# Changes to a nanobody against a bacterial FeoA-like protein

The target is a bacterial ferrous iron transporter FeoA-like domain-containing protein: MKTLNQLALGQRARVKKLTGRHNLKHKLADMGITPGTMIVLKRMAPMGDPIEINLRGYELSLRKTDAQMIVVEEEEK

The starting binder is a nanobody (VHH) of 115 residues: QLQLVESGGGLVQAGGSMRLSCAASRNNTQKYLGWHRQAPGKQRELVAKIETSMTLYADSVKGRFTISRDNTKNTVYLQMNSLKVEDTAVYYCAADIPHMGAYYWGQGTQVTVSS

The predicted pose of the binder on its target:
């Protein structure tokens, strides 16, 4: 089981489920992160925080601790 | 009643910069604010959104626009650099107030980018 922060740069993945408390899940969904969403890891700052991903024509920057709550399924190249 | 007041719009040459401000009328450091825009004949689109430590940008503005927040002033900003003619639109500030169950909009500020 892999979380968003464990992706390699440029890796494509599909959101499988959101973990964490319901208010965080709500915030993530409001920002466009829902099960089935395709994402690409675009950037990761030197300390692994923040993390930038692309989803549906938007670039989202989020904290590592939030990314750890997003379970993903890697897509083949 | 929360009111959002945008300011800073106007006319600017392509390649130029402009900073929009959105002041909230209440001391509510609410968790979210965003900027949307609507060009003539087009649907309103999300440009940038900030919530806690998360930021989101449309691909069309990434690297050129920066959203930021000053909670001591209940104000959110949109710094727009390297402006293009296609950035011409009315820009709206919007707020999602969790406890209120409502989404609030400002009246908009015109940004016009001339070539």
């Amino acid at each position: 089981m892999k979380t968003l922060n464990q992706l390699a740069l440029g890796q494509r993945a599909r959101v499988k489920k959101l973990t964490g408390r319901h208010n965080l899940k709500h915030k993530l969904a409001d920002m466009g992160i829902t099960p089935g969403t395709m994402i690409v890891l675009k950037r990761m700052a030197p300390m692994g925080d923040p993390i930038e991903i692309n989803l549906r024509g938007y670039e989202l920057s989020l904290r590592k601790t939030d990314a750890q709550m997003i379970v993903v399924e890697e897509e083949e190249k | 009643q929360l009111q959002l007041v945008e300011s800073g719009g106007g006319l600017v040459q392509a390649g130029g910069s402009m900073r929009l401000s959105c002041a909230a009328s209440r001391n509510n450091t609410q968790k979210y604010l965003g900027w949307h825009r609507q060009a003539p004949g087009k649907q309103r689109e999300l440009v940038a959104k900030i919530e806690t430590s998360m930021t989101l940008y449309a691909d069309s503005v990434k690297g050129r626009f920066t959203i930021s927040r000053d909670n001591t002033k209940n104000t959110v900003y949109l710094q727009m650099n390297s402006l293009k003619v296609e950035d011409t639109a009315v820009y709206y500030c919007a707020a999602d107030i969790p406890h209120m169950g409502a989404y609030y909009w400002g009246q908009g500020t015109q940004v016009t980018v001339s070539s």

The site on the target has a helical part, including His26, Lys27, Leu28, Asp30 and Met31, and a strand running from Tyr58 to Leu62, with Glu52, Asn54, Gly57, Arg63 and Asp66 completing the surface. Residues are numbered sequentially along each chain, not by an antibody scheme. All structures and effects on binding here are computed predictions, not measurements.

1. Does T55K compromise binding? Yes, predicted binding is weaker than for the starting design. Binder Thr55, in CDR2, makes a backbone-to-backbone hydrogen bond with target Ser61, and the lysine variant cannot be placed reliably on the target. Lysine has the same backbone groups, so the cause may be indirect: threonine, branched at its beta carbon, favors the extended shape needed to pair with a strand.

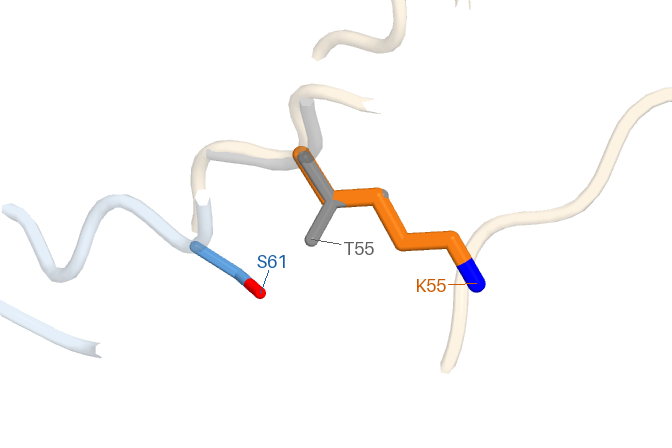
T55K beside target Ser61, with the old side chain in gray, the new one in orange and the target in blue. The close-ups each come from a single predicted structure, whose polar contacts are dashed; a bond that most other predictions lack is treated as absent in the text.

2. Is the M54R variant going to bind the target worse? Yes, it is predicted to bind far worse. Binder Met54 lies against target Lys27, Leu28, Met31 and Leu62, between helix and strand. With arginine, no dependable binding arrangement emerges, probably because this largely nonpolar hollow suits a bulky, charged group poorly.

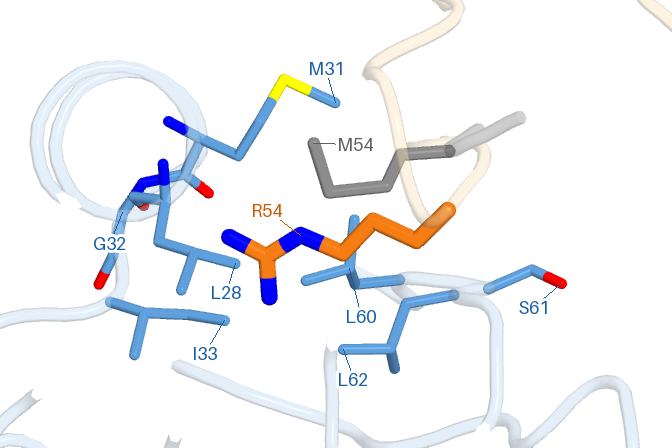
M54R laid onto the earlier design's pose, with target Leu28, Met31, Leu60 and Leu62.

3. If K49L were adopted, would it be worth keeping? No, predicted binding declines sharply. Binder Lys49 hydrogen-bonds to the backbone of target Asp30 and rests against target Met31. The variant's position on the target is uncertain. Leucine could supply nonpolar contact, but its side chain cannot donate a hydrogen bond, which suggests that lysine's reach and amino group matter.

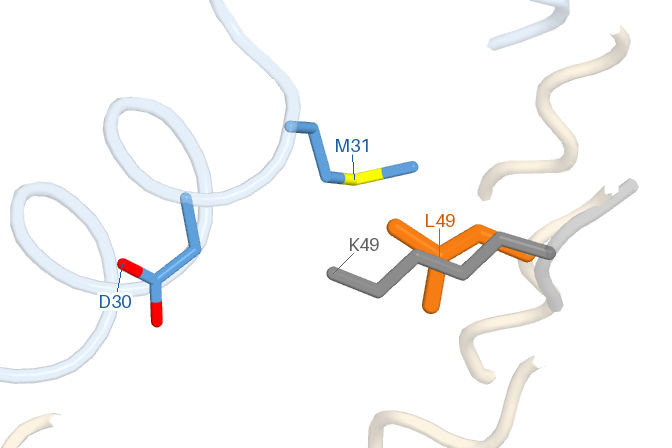
K49L beside target Asp30 and Met31.

4. If we introduce L56D, should we expect the binder to improve? No, expect a large decline. Binder Leu56 nestles among target Met31, Tyr58 and Leu60, whereas the aspartate variant has no well-defined fit. Burying a carboxylate in this hydrophobic patch would likely strip away its water without offering a compensating partner.

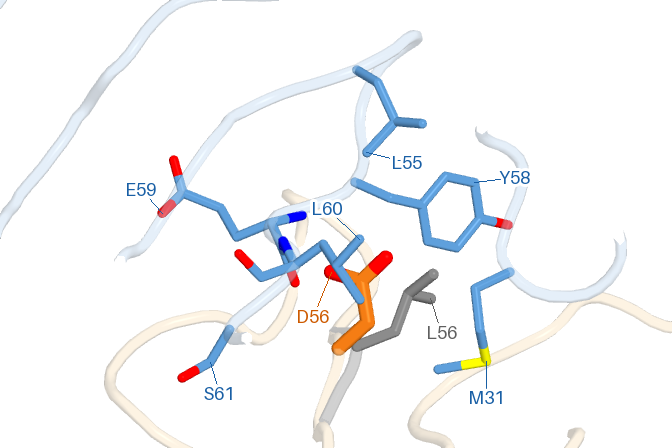
L56D laid onto the earlier design's pose, with target Met31, Tyr58, Leu60 and Ser61.

5. Does the variant with L56D and M100T bind more tightly than the best design so far? No, far less tightly, by prediction. Binder Leu56 is again taken from its hydrophobic patch, and the modelled complex is again unreliable. Binder Met100, in CDR3, has no consistent target contact to lose. L56D alone is enough for a large decline, and M100T does not rescue it.

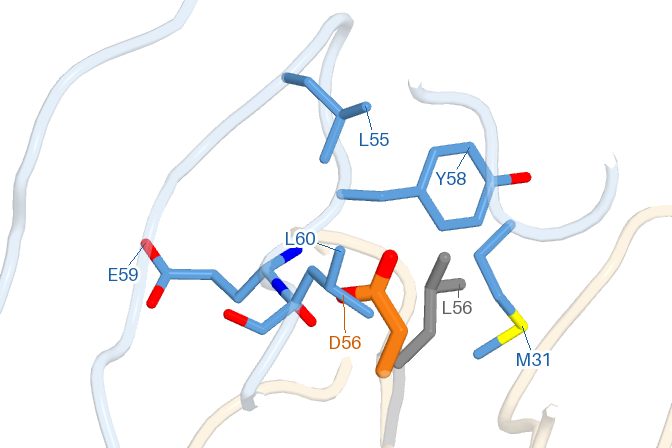
L56D from this variant, overlaid on the earlier pose near target Met31, Tyr58 and Leu60.

6. Does L56I compromise binding? Yes, predicted binding falls steeply. Isoleucine matches leucine in size and is just as nonpolar, yet the variant has no convincing placement against target Met31, Tyr58 and Leu60. It branches closer to the backbone, so this patch appears to select for shape as well as hydrophobicity.

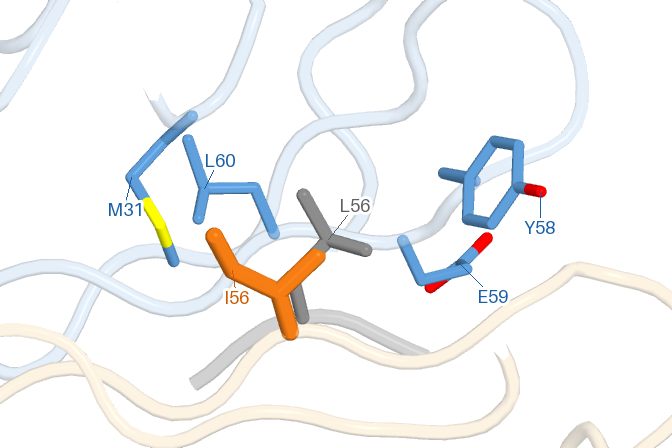
L56I overlaid on the earlier pose, with target Met31, Tyr58, Glu59 and Leu60.

7. Is the M54Q variant going to bind worse? Yes, much worse in the prediction. Glutamine is about as long as the binder's methionine, but would bring a polar amide toward target Leu28, Met31 and Leu62, and no trustworthy complex results. Together with M54R, this suggests that polarity is unwelcome here even without a charge.

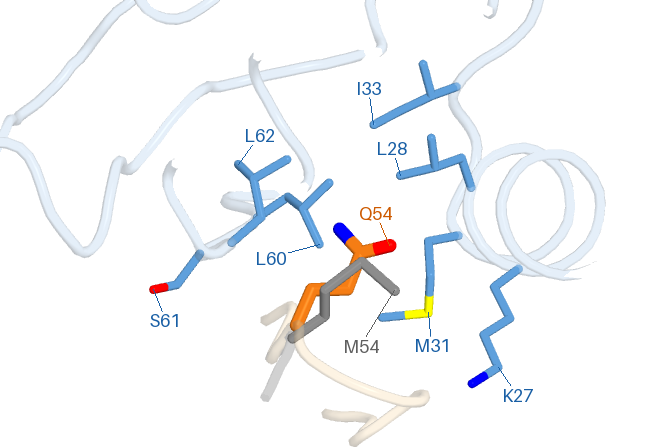
M54Q overlaid on the earlier pose, with target Lys27, Leu28, Met31 and Leu62.

8. Would K31H and A58I together be worth keeping? No, computed binding drops a long way. Binder Lys31, in CDR1, only grazes target His26 and Lys27, while binder Ala58 sits against target Tyr58. The variant's contacts are too uncertain to read. Isoleucine may crowd the tyrosine ring, but this pair alone cannot show which change is responsible.

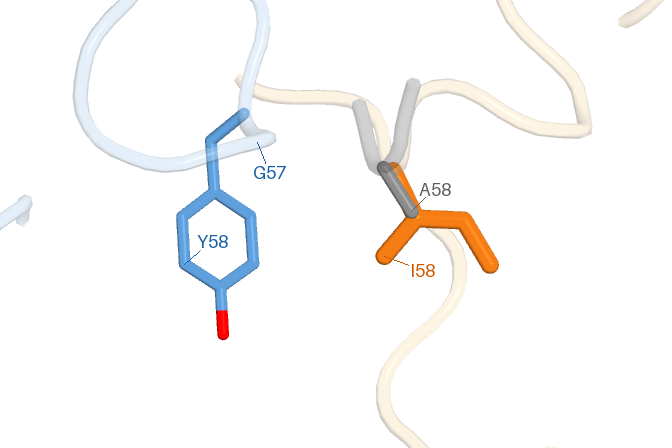
A58I beside target Gly57 and Tyr58.

9. If we introduce T55N, should we expect an improvement? No, expect a steep decline. The backbone pairing of binder Thr55 with target Ser61 gives way to an unsettled complex. Like lysine, asparagine lacks beta branching and is less inclined than threonine to form a strand, which may explain both results. The starting design remains the best design so far.

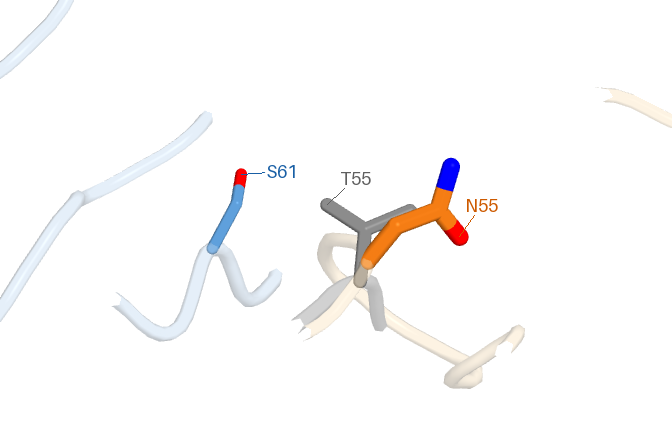
T55N overlaid on the earlier pose beside target Ser61.

10. Does the variant with K31H and D96H bind more tightly than the best design so far? Yes, it is predicted to bind far more tightly, and both changes are carried forward. Binder Asp96, in CDR3, holds a negative charge close to target Asp30, whereas histidine forms a hydrogen bond with that residue. Binder His31 has no steady contact in place of lysine's light touch on target His26 and Lys27. Relief of charge repulsion is a plausible explanation, although neither change is tested alone. The presence of K31H here also points toward A58I as the trouble in variant 8.

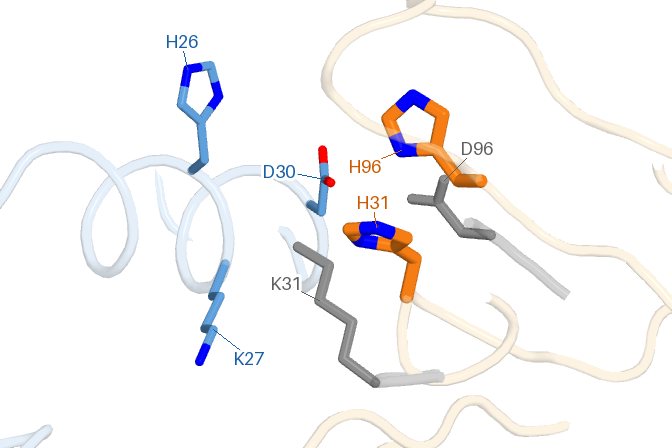
D96H and K31H with target His26, Lys27 and Asp30.

11. Does E51L compromise binding? It doesn't; it strengthens predicted binding, and it joins K31H and D96H in the best design so far. Before the change, binder Glu51 lies against target Lys27 and forms a salt bridge with it. Leucine keeps the packing and gives up the bridge, while binder Met54 loses touch with target Leu28. Nonpolar contact with the lysine's hydrocarbon stem may be worth more than an ion pair that must compete with water.

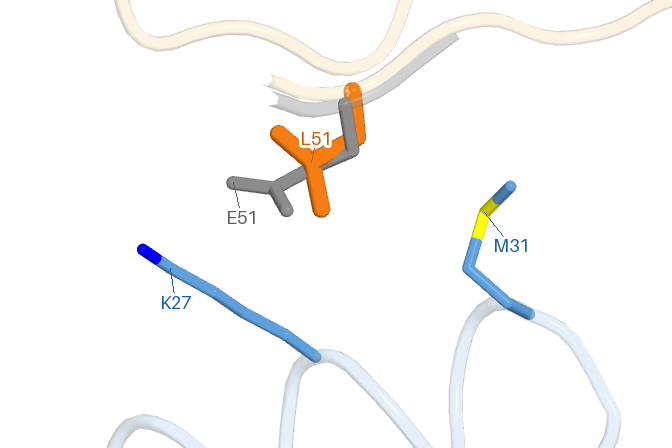
E51L beside target Lys27 and Met31.

12. Is the variant with Y32R and P98V going to bind worse? Yes, far worse, as modelled. In the best design so far, binder Tyr32 hydrogen-bonds to the backbone of target Lys27 and lies across target Lys27, Asp30 and Met31. Binder Pro98 only brushes target Asp30. The variant finds no reliable seat, perhaps through loss of the aromatic ring, though replacing proline could also loosen CDR3.

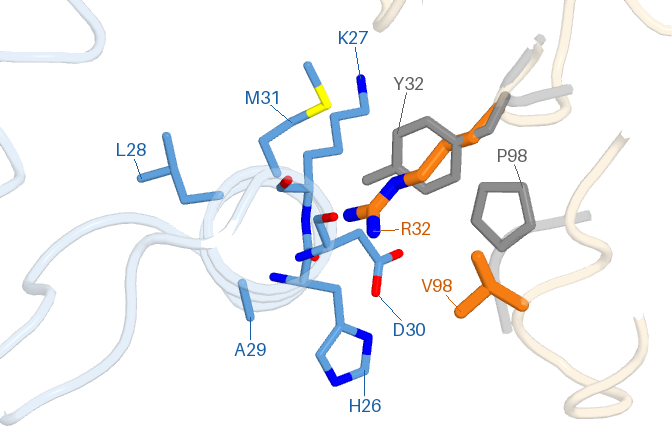
Y32R and P98V overlaid on the earlier pose, with target residues His26 through Met31.

13. If L56K were adopted, would it be worth keeping? No, predicted binding declines greatly. Lysine retains leucine's contacts with target Met31, Tyr58 and Leu60 and adds a hydrogen bond to that methionine's backbone, but binder Leu46 loses its backbone hydrogen bond to target Tyr58. That loss and the cost of putting a charge in a hydrophobic patch probably outweigh the new bond.

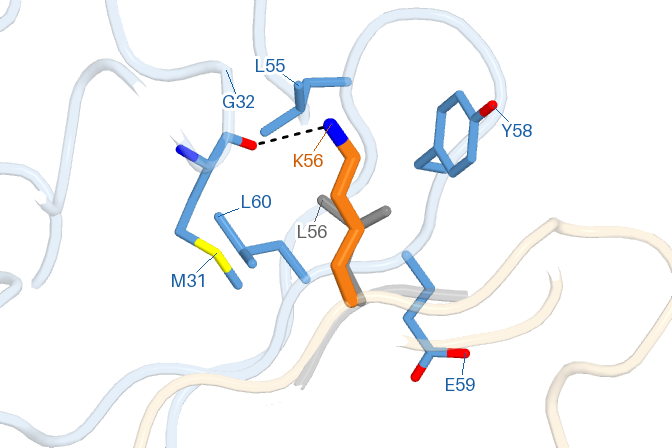
L56K with target Met31, Gly32, Tyr58 and Leu60.

14. If we introduce Y32P and T55D, should we expect the binder to improve? No, expect much weaker binding. Proline removes the binder's ring and hydroxyl from the target helix around Lys27, and aspartate is a poor strand former at the position that pairs with target Ser61. The resulting complex is poorly defined, and either change or both could be responsible.

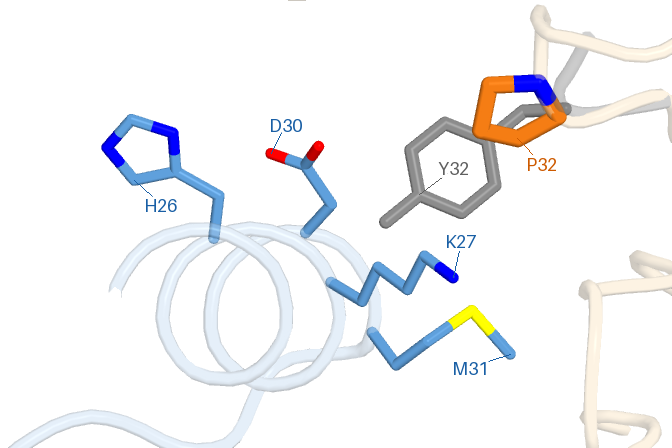
Y32P overlaid on the earlier pose, with target His26, Lys27, Asp30 and Met31.

15. Does the variant with M54R and T55I bind more tightly than the best design so far? No, it is predicted to bind far less tightly. Binder Met54 touches target Lys27, Met31 and Leu62, and binder Thr55 pairs with target Ser61; no clear arrangement replaces these contacts. Isoleucine keeps beta branching, but M54R is already damaging alone in variant 2, so little can be inferred about T55I.

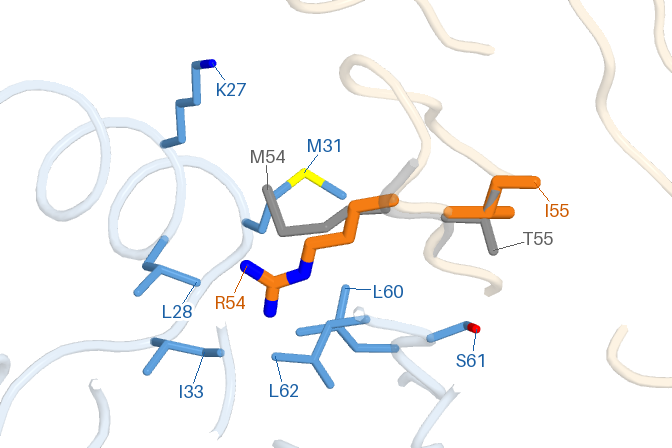
M54R and T55I overlaid on the earlier pose, with target Lys27, Met31, Ser61 and Leu62.

16. Do K49Y and T55F compromise binding? Yes, predicted binding suffers badly. Aromatic rings replace binder Lys49, which bonds to the backbone of target Asp30, and binder Thr55, which pairs with target Ser61. The variant cannot be positioned with confidence. Lost hydrogen bonding and added bulk are both plausible causes, and the two changes cannot be separated.

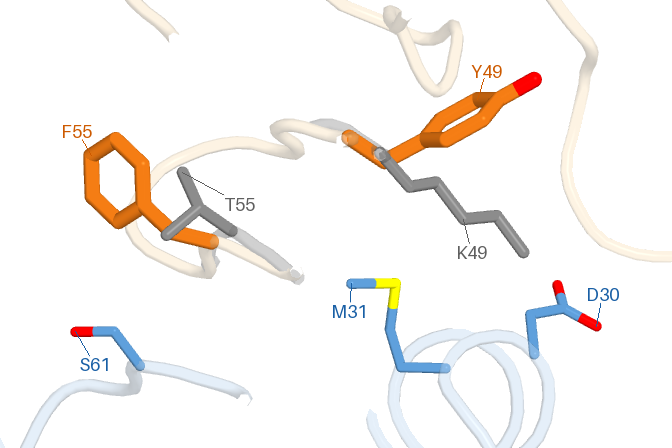
T55F and K49Y with target Asp30, Met31 and Ser61.

The best design overall is variant 11, carrying K31H, E51L and D96H. Its predicted binding is far better than the starting design's, and its interface is modelled with moderate confidence.

Its sequence is: QLQLVESGGGLVQAGGSMRLSCAASRNNTQHYLGWHRQAPGKQRELVAKILTSMTLYADSVKGRFTISRDNTKNTVYLQMNSLKVEDTAVYYCAAHIPHMGAYYWGQGTQVTVSS

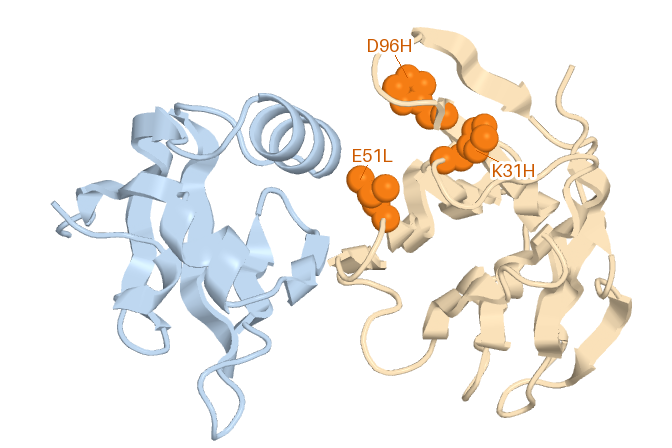
The whole final complex, with the target in pale blue, the binder in pale orange and the side chains changed by K31H, E51L and D96H as orange spheres.

Against this target, the predictions favor a binder whose CDR2 pairs with the exposed strand and covers the hydrophobic surface beside it. Binder Thr55, Tyr57 and Asp59 make backbone hydrogen bonds with target Ser61, Glu59 and Gly57, respectively, and threonine is preferred to lysine or asparagine at binder position 55. Binder Met54 and Leu56 provide nonpolar side chains of suitable shape around target Met31, and a small residue probably suits binder position 58. In the framework, binder Leu46 contacts target Tyr58, and binder Lys62 forms a salt bridge with target Glu52.

Along the target helix, the predictions favor binder Lys49 and probably Tyr32 for hydrogen bonds to the backbone, and binder Leu51 against target Lys27. They also favor the binder's His31 and His96 as a pair. The hydrogen bond from binder His96 is not among the final model's steady contacts, so removing the acid near target Asp30 may matter more than that bond. The changes to avoid, by prediction, are polar or charged side chains at binder positions 54 and 56, isoleucine in place of binder Leu56, loss of binder Lys49 and, most likely, a negative charge facing target Asp30.